The target is a DUF6285 domain-containing protein from Spirochaetia.

Target sequence: MQDRPDAADLLEAVGDFLKKDILPAVRNDDLLSYKTLVSWNMLGILAREVKVGGRSLAVDINELAALLNRTPPEPSLDYPGAVEQARKMKEELSTEIRKNKAGSPDSPYWQYARESLKRKLEISNPRFSLQD

Starting binder sequence: MKKKLIKKIKKKIKKMEKFIDYLSEEEINFLLRNLLDLVEALIFDENIEGLAYLIKLKSKPSYTKEDAKEILSDIKEYLEENFED

In silico complex, binder last:
């Protein structure tokens, strides 16, 4: 457990600096403006990932295991390990879908895809809404 | 609402193409990953074969600059074929 400011606080602080101070200073340079905005977005996504990424990933792994007819794997000791577990399981799922041509909207895979996308968008595009 | 998402995707593609030769591999992977999430949201419930392709594509550990250029082109073609009047 880390004292404040924690990792998310620090990432947001650097992001604020880029958006509020650096971006106006480089506005006349199209490339630097673009890279500054990209960097600001990276920091925002990282801050959200630090806050909710572990929970979101644990849900994802359990859902993937169910779809692949497996016992959920033992939780990884670290976050990068868990990310790699999920990535490999998604590769396997993709292969299974193509092999079985399981494209029906009623399939459990479709339900997983919907919920997984919602969790991803909360981290990657929090202001995005399917309504907006 | 799909009009707004399509416009957003097209704008992001245009920006990436303009600057892609000046971006690091990490920047390219970050931008492309986020773009693919938006494309998935666009085709959700409408194109299951496209969804399967996107999931396979998103499972790759990394994208080269050449991969990114090809993927951006594929997305533009898809938008033209399926959402243009």
């Amino acid at each position: 457990m880390q004292d404040r400011p924690d990792a998310a606080d620090l990432l947001e602080a650097v992001g604020d600096f880029l958006k509020k101070d650096i971006l106006p200073a480089v506005r006349n340079d199209d490339l630097l403006s673009y890279k500054t905005l990209v960097s600001w977005n990276m920091l925002g996504i990282l801050a959200r990932e630090v806050k909710v990424g572990g929970r979101s990933l644990a849900v994802d792994i359990n859902e993937l295991a169910a779809l692949l007819n497996r016992t959920p794997p033992e939780p990884s000791l670290d976050y990068p390990g868990a990310v790699e577990q999920a990535r490999k399981m998604k590769e396997e799922l993709s292969t299974e879908i193509r092999k079985n041509k399981a494209g029906s909207p009623d399939s459990p895979y479709w339900q997983y895809a919907r919920e997984s996308l919602k969790r991803k968008l909360e981290i990657s595009n929090p202001r995005f809404s399917l309504q907006d | 609402m799909k009009k707004k998402l399509i416009k957003k995707i097209k704008k992001k593609i245009k920006k990436m193409e303009k600057f892609i030769d000046y971006l690091s591999e990490e920047e390219i992977n970050f931008l492309l990953r986020n773009l693919l999430d938006l494309v998935e949201a666009l085709i959700f419930d409408e194109n299951i074969e496209g969804l399967a392709y996107l999931i396979k594509l998103k499972s790759k550990p990394s994208y080269t600059k050449e991969d990114a250029k090809e993927i951006l082109s594929d997305i533009k073609e898809y938008l033209e074929e399926n959402f243009e009047d």

All structures and binding changes described here are computed predictions, not experimental observations.

## Mutant 1: position 79

The predicted effect of changing the binder's Leu79 to Val is inconsequential. This position is in helix 4, where neither side chain makes steady contact with the target, so shortening it costs the interface nothing obvious. The starting sequence remains the working design.

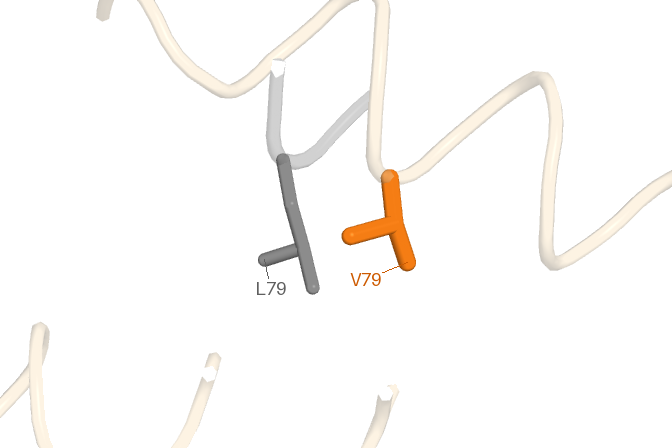
Leu79 to Val, with no target residue near enough to draw; close-ups show old side chains in gray, new ones in orange and target residues in blue. In every panel, a dashed line is a polar contact in that particular model; the text follows the consensus of the predictions, so the two can differ.

## Mutant 2: position 27

With Glu27 changed to Asp, the binder's hold on the target is expected to stay about the same. In helix 2, Glu27 forms a salt bridge with the target's Lys35 and rests against Met42. The shorter Asp loses the bridge and only grazes Met42, suggesting that this charge pair contributes little. Glu27 stays.

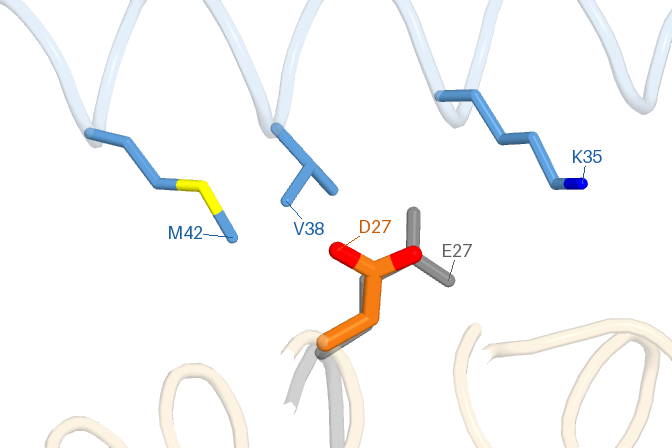
Glu27 to Asp, with the target's Lys35, Val38 and Met42.

## Mutant 3: position 8

Changing Lys8 to Glu raises the binder's predicted affinity. In helix 1, Lys8 only brushes the target's Asn125 and Phe128, whereas Glu forms a salt bridge with Arg127 and packs against Phe128. Reversing the charge probably suits this arginine-bearing loop. The binder's Asn34 and Asp37 also gain hydrogen bonds to the target's Ser124. This mutant becomes the working design.

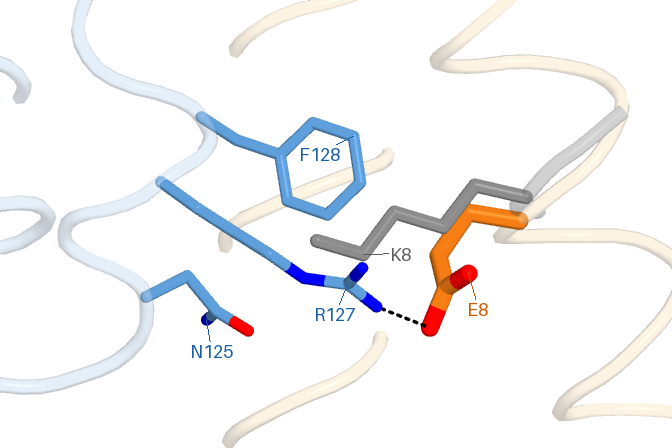
Lys8 to Glu, with the target's Asn125, Arg127 and Phe128.

## Mutant 4: position 48

When Ile48 becomes Ala, the modelled interaction is essentially unaffected. From a binder loop, Ile48 reaches the target's Ile97, Ala102, Gly103 and Trp110, while Ala keeps only Trp110. The extra packing apparently adds little, but the change is not kept.

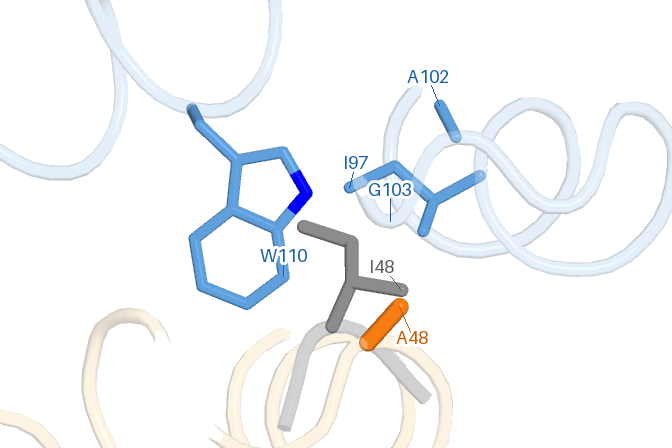
Ile48 to Ala, with the target's Ile97, Ala102, Gly103 and Trp110.

## Mutant 5: positions 26 and 31

With Glu26 to Ala and Leu31 to Val, the binder is predicted to bind much like the working design. In helix 2, Ala26 gives up a glancing contact with the target's Met42. Val31 keeps the target's Val38 but no longer reaches Tyr34. A new salt bridge from the binder's Asp37 to the target's Lys120 may offset these losses. Neither change is kept.

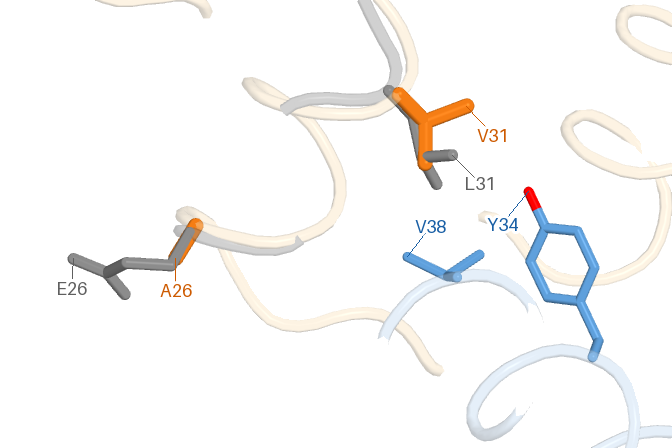
Leu31 to Val and Glu26 to Ala, with the target's Tyr34 and Val38.

## Mutant 6: positions 16, 40, 44 and 56

Predicted engagement persists about unchanged with Met16 to Ile, Glu40 to Asp, Phe44 to Trp and Lys56 to Asn. In helix 2, the larger Trp44 keeps the target's Trp110 and Arg114 and trades Ala113 for Leu130, while Asp40 lies against Leu117 as Glu did. Ile16 and Asn56, like their predecessors, only skim the target. Similar contacts fit the similar outcome, and the working design stands.

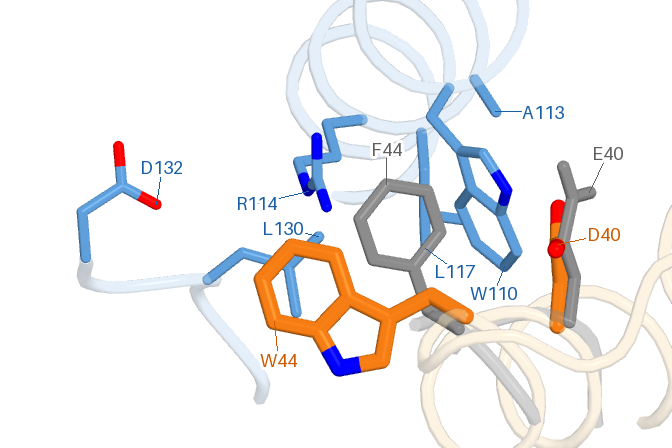
Phe44 to Trp and Glu40 to Asp, with the target's Trp110, Ala113, Arg114, Leu117, Leu130 and Asp132.

## Mutant 7: positions 27 and 38

Changing Glu27 to Tyr and Leu38 to Ile is computed to be of little consequence. Tyr27 gives up the salt bridge to the target's Lys35, but packs against Val38 and Met42 and hydrogen bonds to Ser39. Ile38, also in helix 2, preserves contact with the target's Asn125 and Phe128. The Lys35 bridge again looks dispensable. Neither change is carried forward.

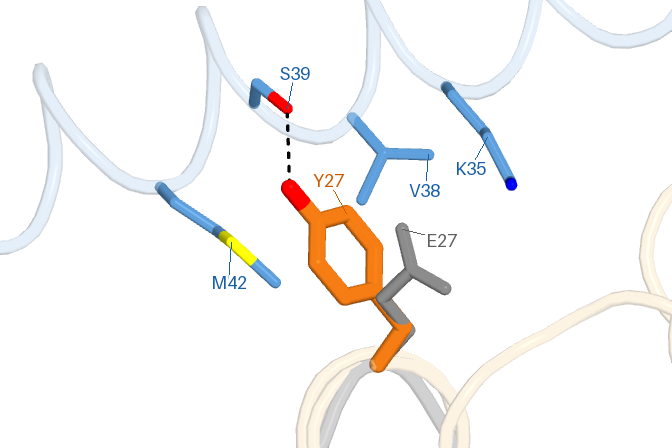
Glu27 to Tyr, with the target's Lys35, Val38, Ser39 and Met42.

## Mutant 8: position 8

With Glu8 changed to Gln, the binder's hold is expected to loosen. Gln is nearly the same size as Glu but uncharged. It loses the salt bridge to the target's Arg127 and has only faint contact with Asn125 and Phe128. Since both Lys and Gln fare worse than Glu, the negative charge is probably what matters. Glu8 stays.

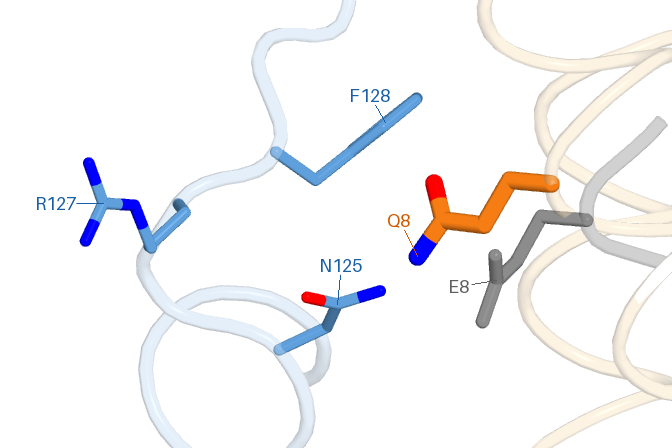
Glu8 to Gln, with the target's Asn125, Arg127 and Phe128.

## Mutant 9: positions 4, 19, 58 and 60

Introducing Lys4 to Ile, Phe19 to Leu, Lys58 to Arg and Lys60 to Tyr lowers predicted affinity. In helix 1, Ile4 loses most of the contact with the target's Phe128, and Leu19 keeps Leu31 and Tyr34 but loses Asp30. Arg58 leaves a positive charge beside the target's Lys120, and Tyr60 drops a slight contact with Arg87. Thinner packing along helix 1 may be responsible, though no change is isolated. All are discarded.

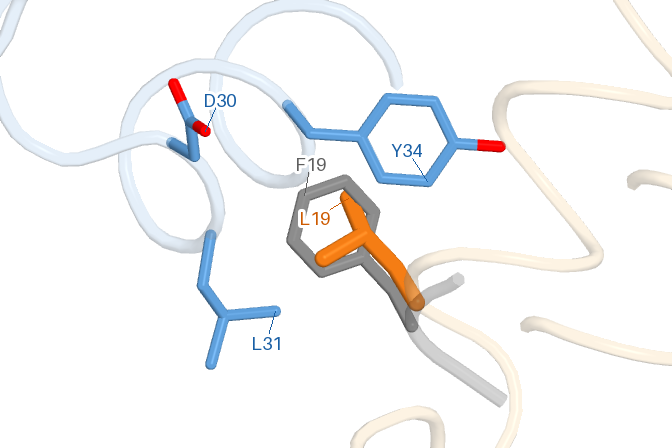
Phe19 to Leu, with the target's Asp30, Leu31 and Tyr34.

## Mutant 10: position 30

When Phe30 becomes His, the computed interaction is largely unaffected. Phe30, in helix 2, lies against the target's Val38, Asn41, Met42 and Ile45. The smaller, more polar ring loses Val38 but adds a hydrogen bond to Asn41, plausibly an even trade. Phe30 stays.

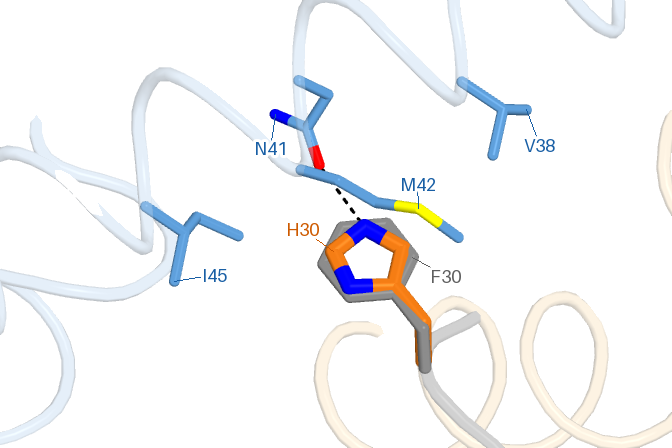
Phe30 to His, with the target's Val38, Asn41, Met42 and Ile45.

## Mutant 11: positions 5, 38, 45 and 59

With Leu5 to Thr, Leu38 to Trp, Asp45 to Phe and Ser59 to Thr, the binder is predicted to bind more loosely. Asp45, in helix 2, has a hydrogen bond to the target's Trp110 and a salt bridge with Arg114. Phe can make neither and has no steady contact.

Thr5 and Trp38 still meet the target's Phe128, but the binder's Lys4 and Glu8 no longer pack against it. Trp38 adds a hydrogen bond to the target's Asn125, and Thr59 adds packing against Arg87 and Lys90. The losses may outweigh these gains, but no single change can be blamed. None is kept.

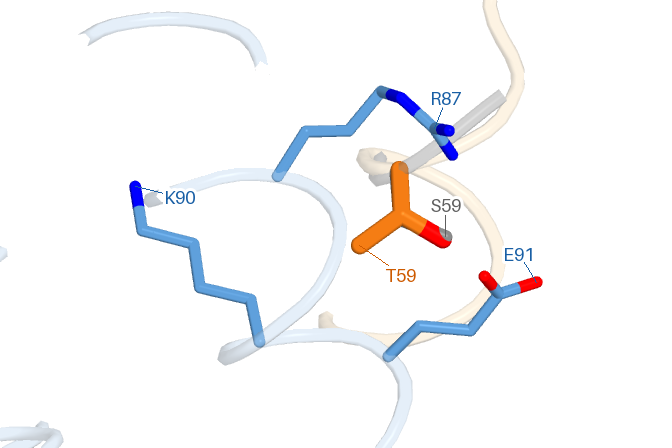
Ser59 to Thr, with the target's Arg87, Lys90 and Glu91.

## Mutant 12: positions 23, 30, 51 and 59

Modelled engagement wanes with Leu23 to Asp, Phe30 to Trp, Leu51 to Gln and Ser59 to Asn. Trp30 reaches the target's Leu46 but loses Val38 and Asn41. In helix 3, Gln51 puts a polar group against the target's Trp110, and Asn59 hydrogen bonds to the Arg87 backbone but leaves Glu91. Asp23, in a loop, gains a hydrogen bond to the target's Tyr34 and a salt bridge with Lys35. These new bonds may not repay poorer hydrophobic packing. The working design stands.

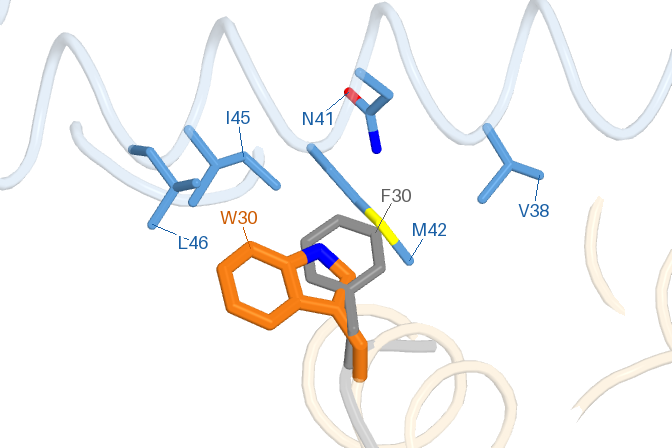
Phe30 to Trp, with the target's Val38, Asn41, Met42, Ile45 and Leu46.

## Mutant 13: positions 46, 48, 59 and 71

The predicted effect of Glu46 to Ser, Ile48 to Ala, Ser59 to Ala and Ile71 to Val is beneficial. All four shrink a side chain. Ala48 only grazes the target's Trp110, the other three make no steady contact, and position 59 loses its contacts with Arg87 and Glu91. Elsewhere, the binder's Asp37 gains packing against the target's Leu117 and a salt bridge with Lys120.

Contacts at the changed positions do not explain the gain, and Ala48 alone was neutral in mutant 4. The binder may simply settle differently. All four changes enter the working design.

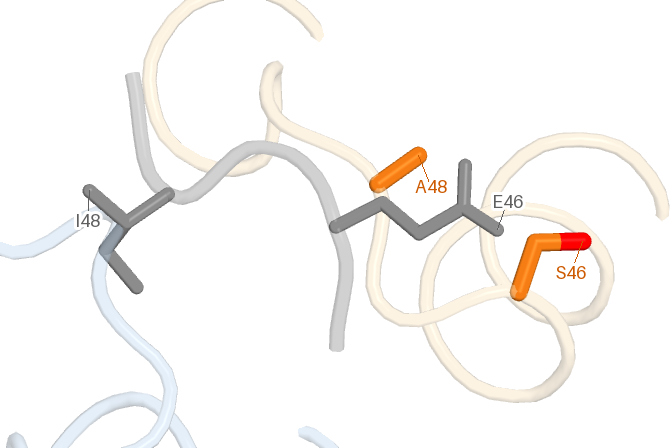
Ile48 to Ala and Glu46 to Ser, with the old binder laid onto the new pose and no target residue near enough to draw.

## Mutant 14: positions 44 and 56

With Phe44 changed to Leu and Lys56 to Glu, the binder's hold is expected to tighten. Leu44 loses the target's Leu130 but keeps Trp110, Ala113, Arg114 and Leu117, and adds a backbone hydrogen bond to Arg114. In helix 3, Lys56 has no steady contact, whereas Glu forms a salt bridge with the target's Arg98.

Charge matching is a plausible cause, consistent with the lack of gain from the mutant carrying uncharged Asn56, but a better fit of Leu44 could matter too. Both changes are carried forward.

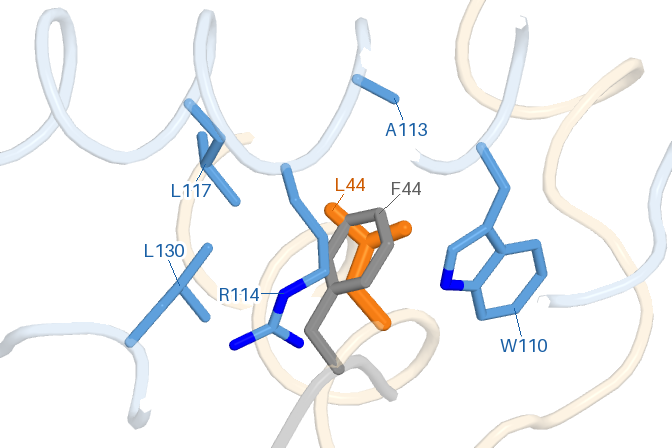
Phe44 to Leu, with the target's Trp110, Ala113, Arg114, Leu117 and Leu130.

## Mutant 15: position 16

Changing Met16 to Ile, this time alone, leaves predicted affinity about level. Either hydrophobic side chain only brushes the target's Tyr34 from helix 1, so the swap has little to act on. Met16 stays.

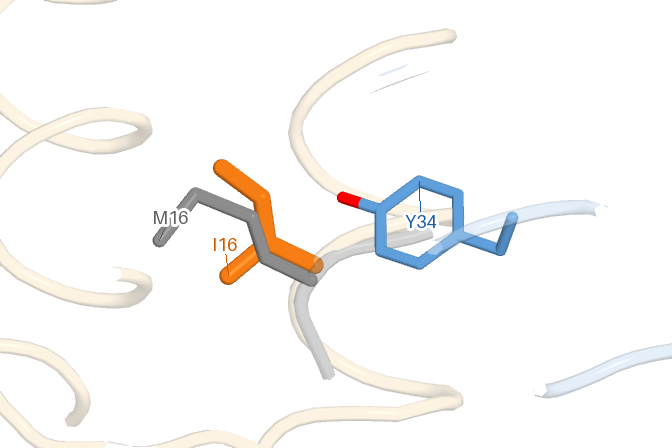
Met16 to Ile, with the target's Tyr34.

## Mutant 16: position 10

When Lys10 becomes Ile, the modelled interaction is disfavoured. Neither residue makes steady target contact from helix 1. Farther away, the binder's Asp37 and Leu44 lose the target's Leu117, and Ile43 loses Trp110, although Asp45 regains its bridge to Arg114. The effect seems indirect, and the contacts do not reveal how it arises. Lys10 stays.

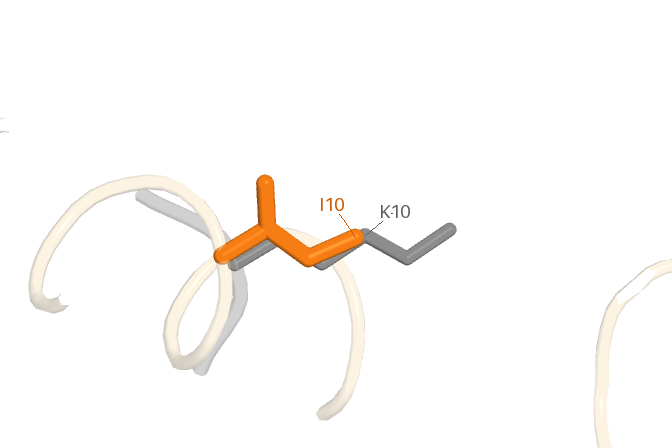
Lys10 to Ile, with no target residue near enough to draw.

## Mutant 17: positions 22 and 47

With Tyr22 to Lys and Asn47 to Ser, the binder is predicted to bind less tightly. In helix 1, Lys22 still meets the target's Leu31 and adds a backbone hydrogen bond to Lys35. In the loop after helix 2, Ser47 loses the contact Asn makes with the target's Pro105. The same Leu117 and Trp110 packing disappears as in mutant 16, so that patch may matter in both. Neither change is kept.

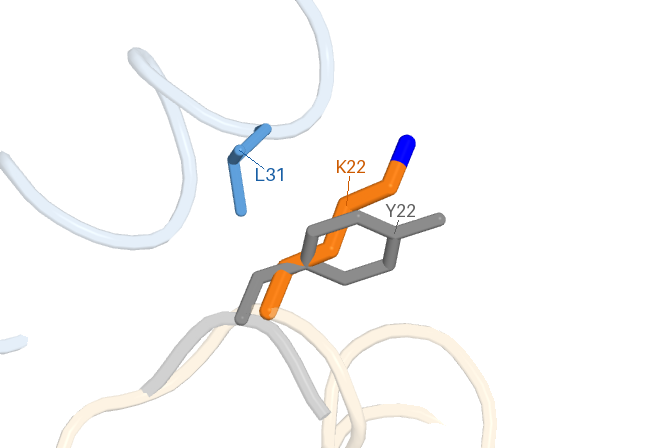
Tyr22 to Lys, with the target's Leu31.

## What the target wants from a binder

The best design is mutant 14, with a confidently modelled interface and far better predicted binding than the start. It carries Lys8 to Glu, Phe44 to Leu, Glu46 to Ser, Ile48 to Ala, Lys56 to Glu, Ser59 to Ala and Ile71 to Val.

Final binder sequence: MKKKLIKEIKKKIKKMEKFIDYLSEEEINFLLRNLLDLVEALILDSNAEGLAYLIELKAKPSYTKEDAKEVLSDIKEYLEENFED

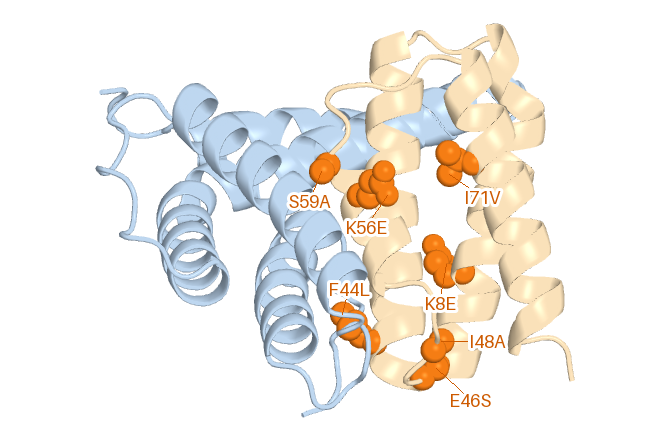
The final complex, with the target in pale blue, the binder in pale orange and side chains that differ from the start as orange spheres.

The predictions favour acidic side chains facing the target's basic residues. The clearest case is the binder's Glu8 opposite Arg127. Glu56 opposite Arg98 and Asp37 opposite Lys120 fit the same theme, though neither is tested alone. Not every salt bridge counts, since the one from Glu27 to the target's Lys35 appears expendable.

They also favour keeping the hydrophobic packing. The binder's Phe19, Leu23 and Leu31 cover the target's Tyr34, and Leu5 and Leu38 meet its Phe128. The binder's Ile43, Leu44 and Leu51 gather around the target's Trp110, with Leu44 also reaching Leu117. At binder position 30, either Phe or His suits the patch around the target's Met42. Small side chains suffice at binder positions 46, 48 and 59.

The predictions argue against Lys or Gln at binder position 8 and against Ile at position 10, even though the latter lies off the interface. More tentatively, because these changes come in groups, they discourage replacing Asp45 with Phe, putting polar residues in place of Leu23 and Leu51, or weakening the packing against the target's Phe128, Trp110 and Leu117.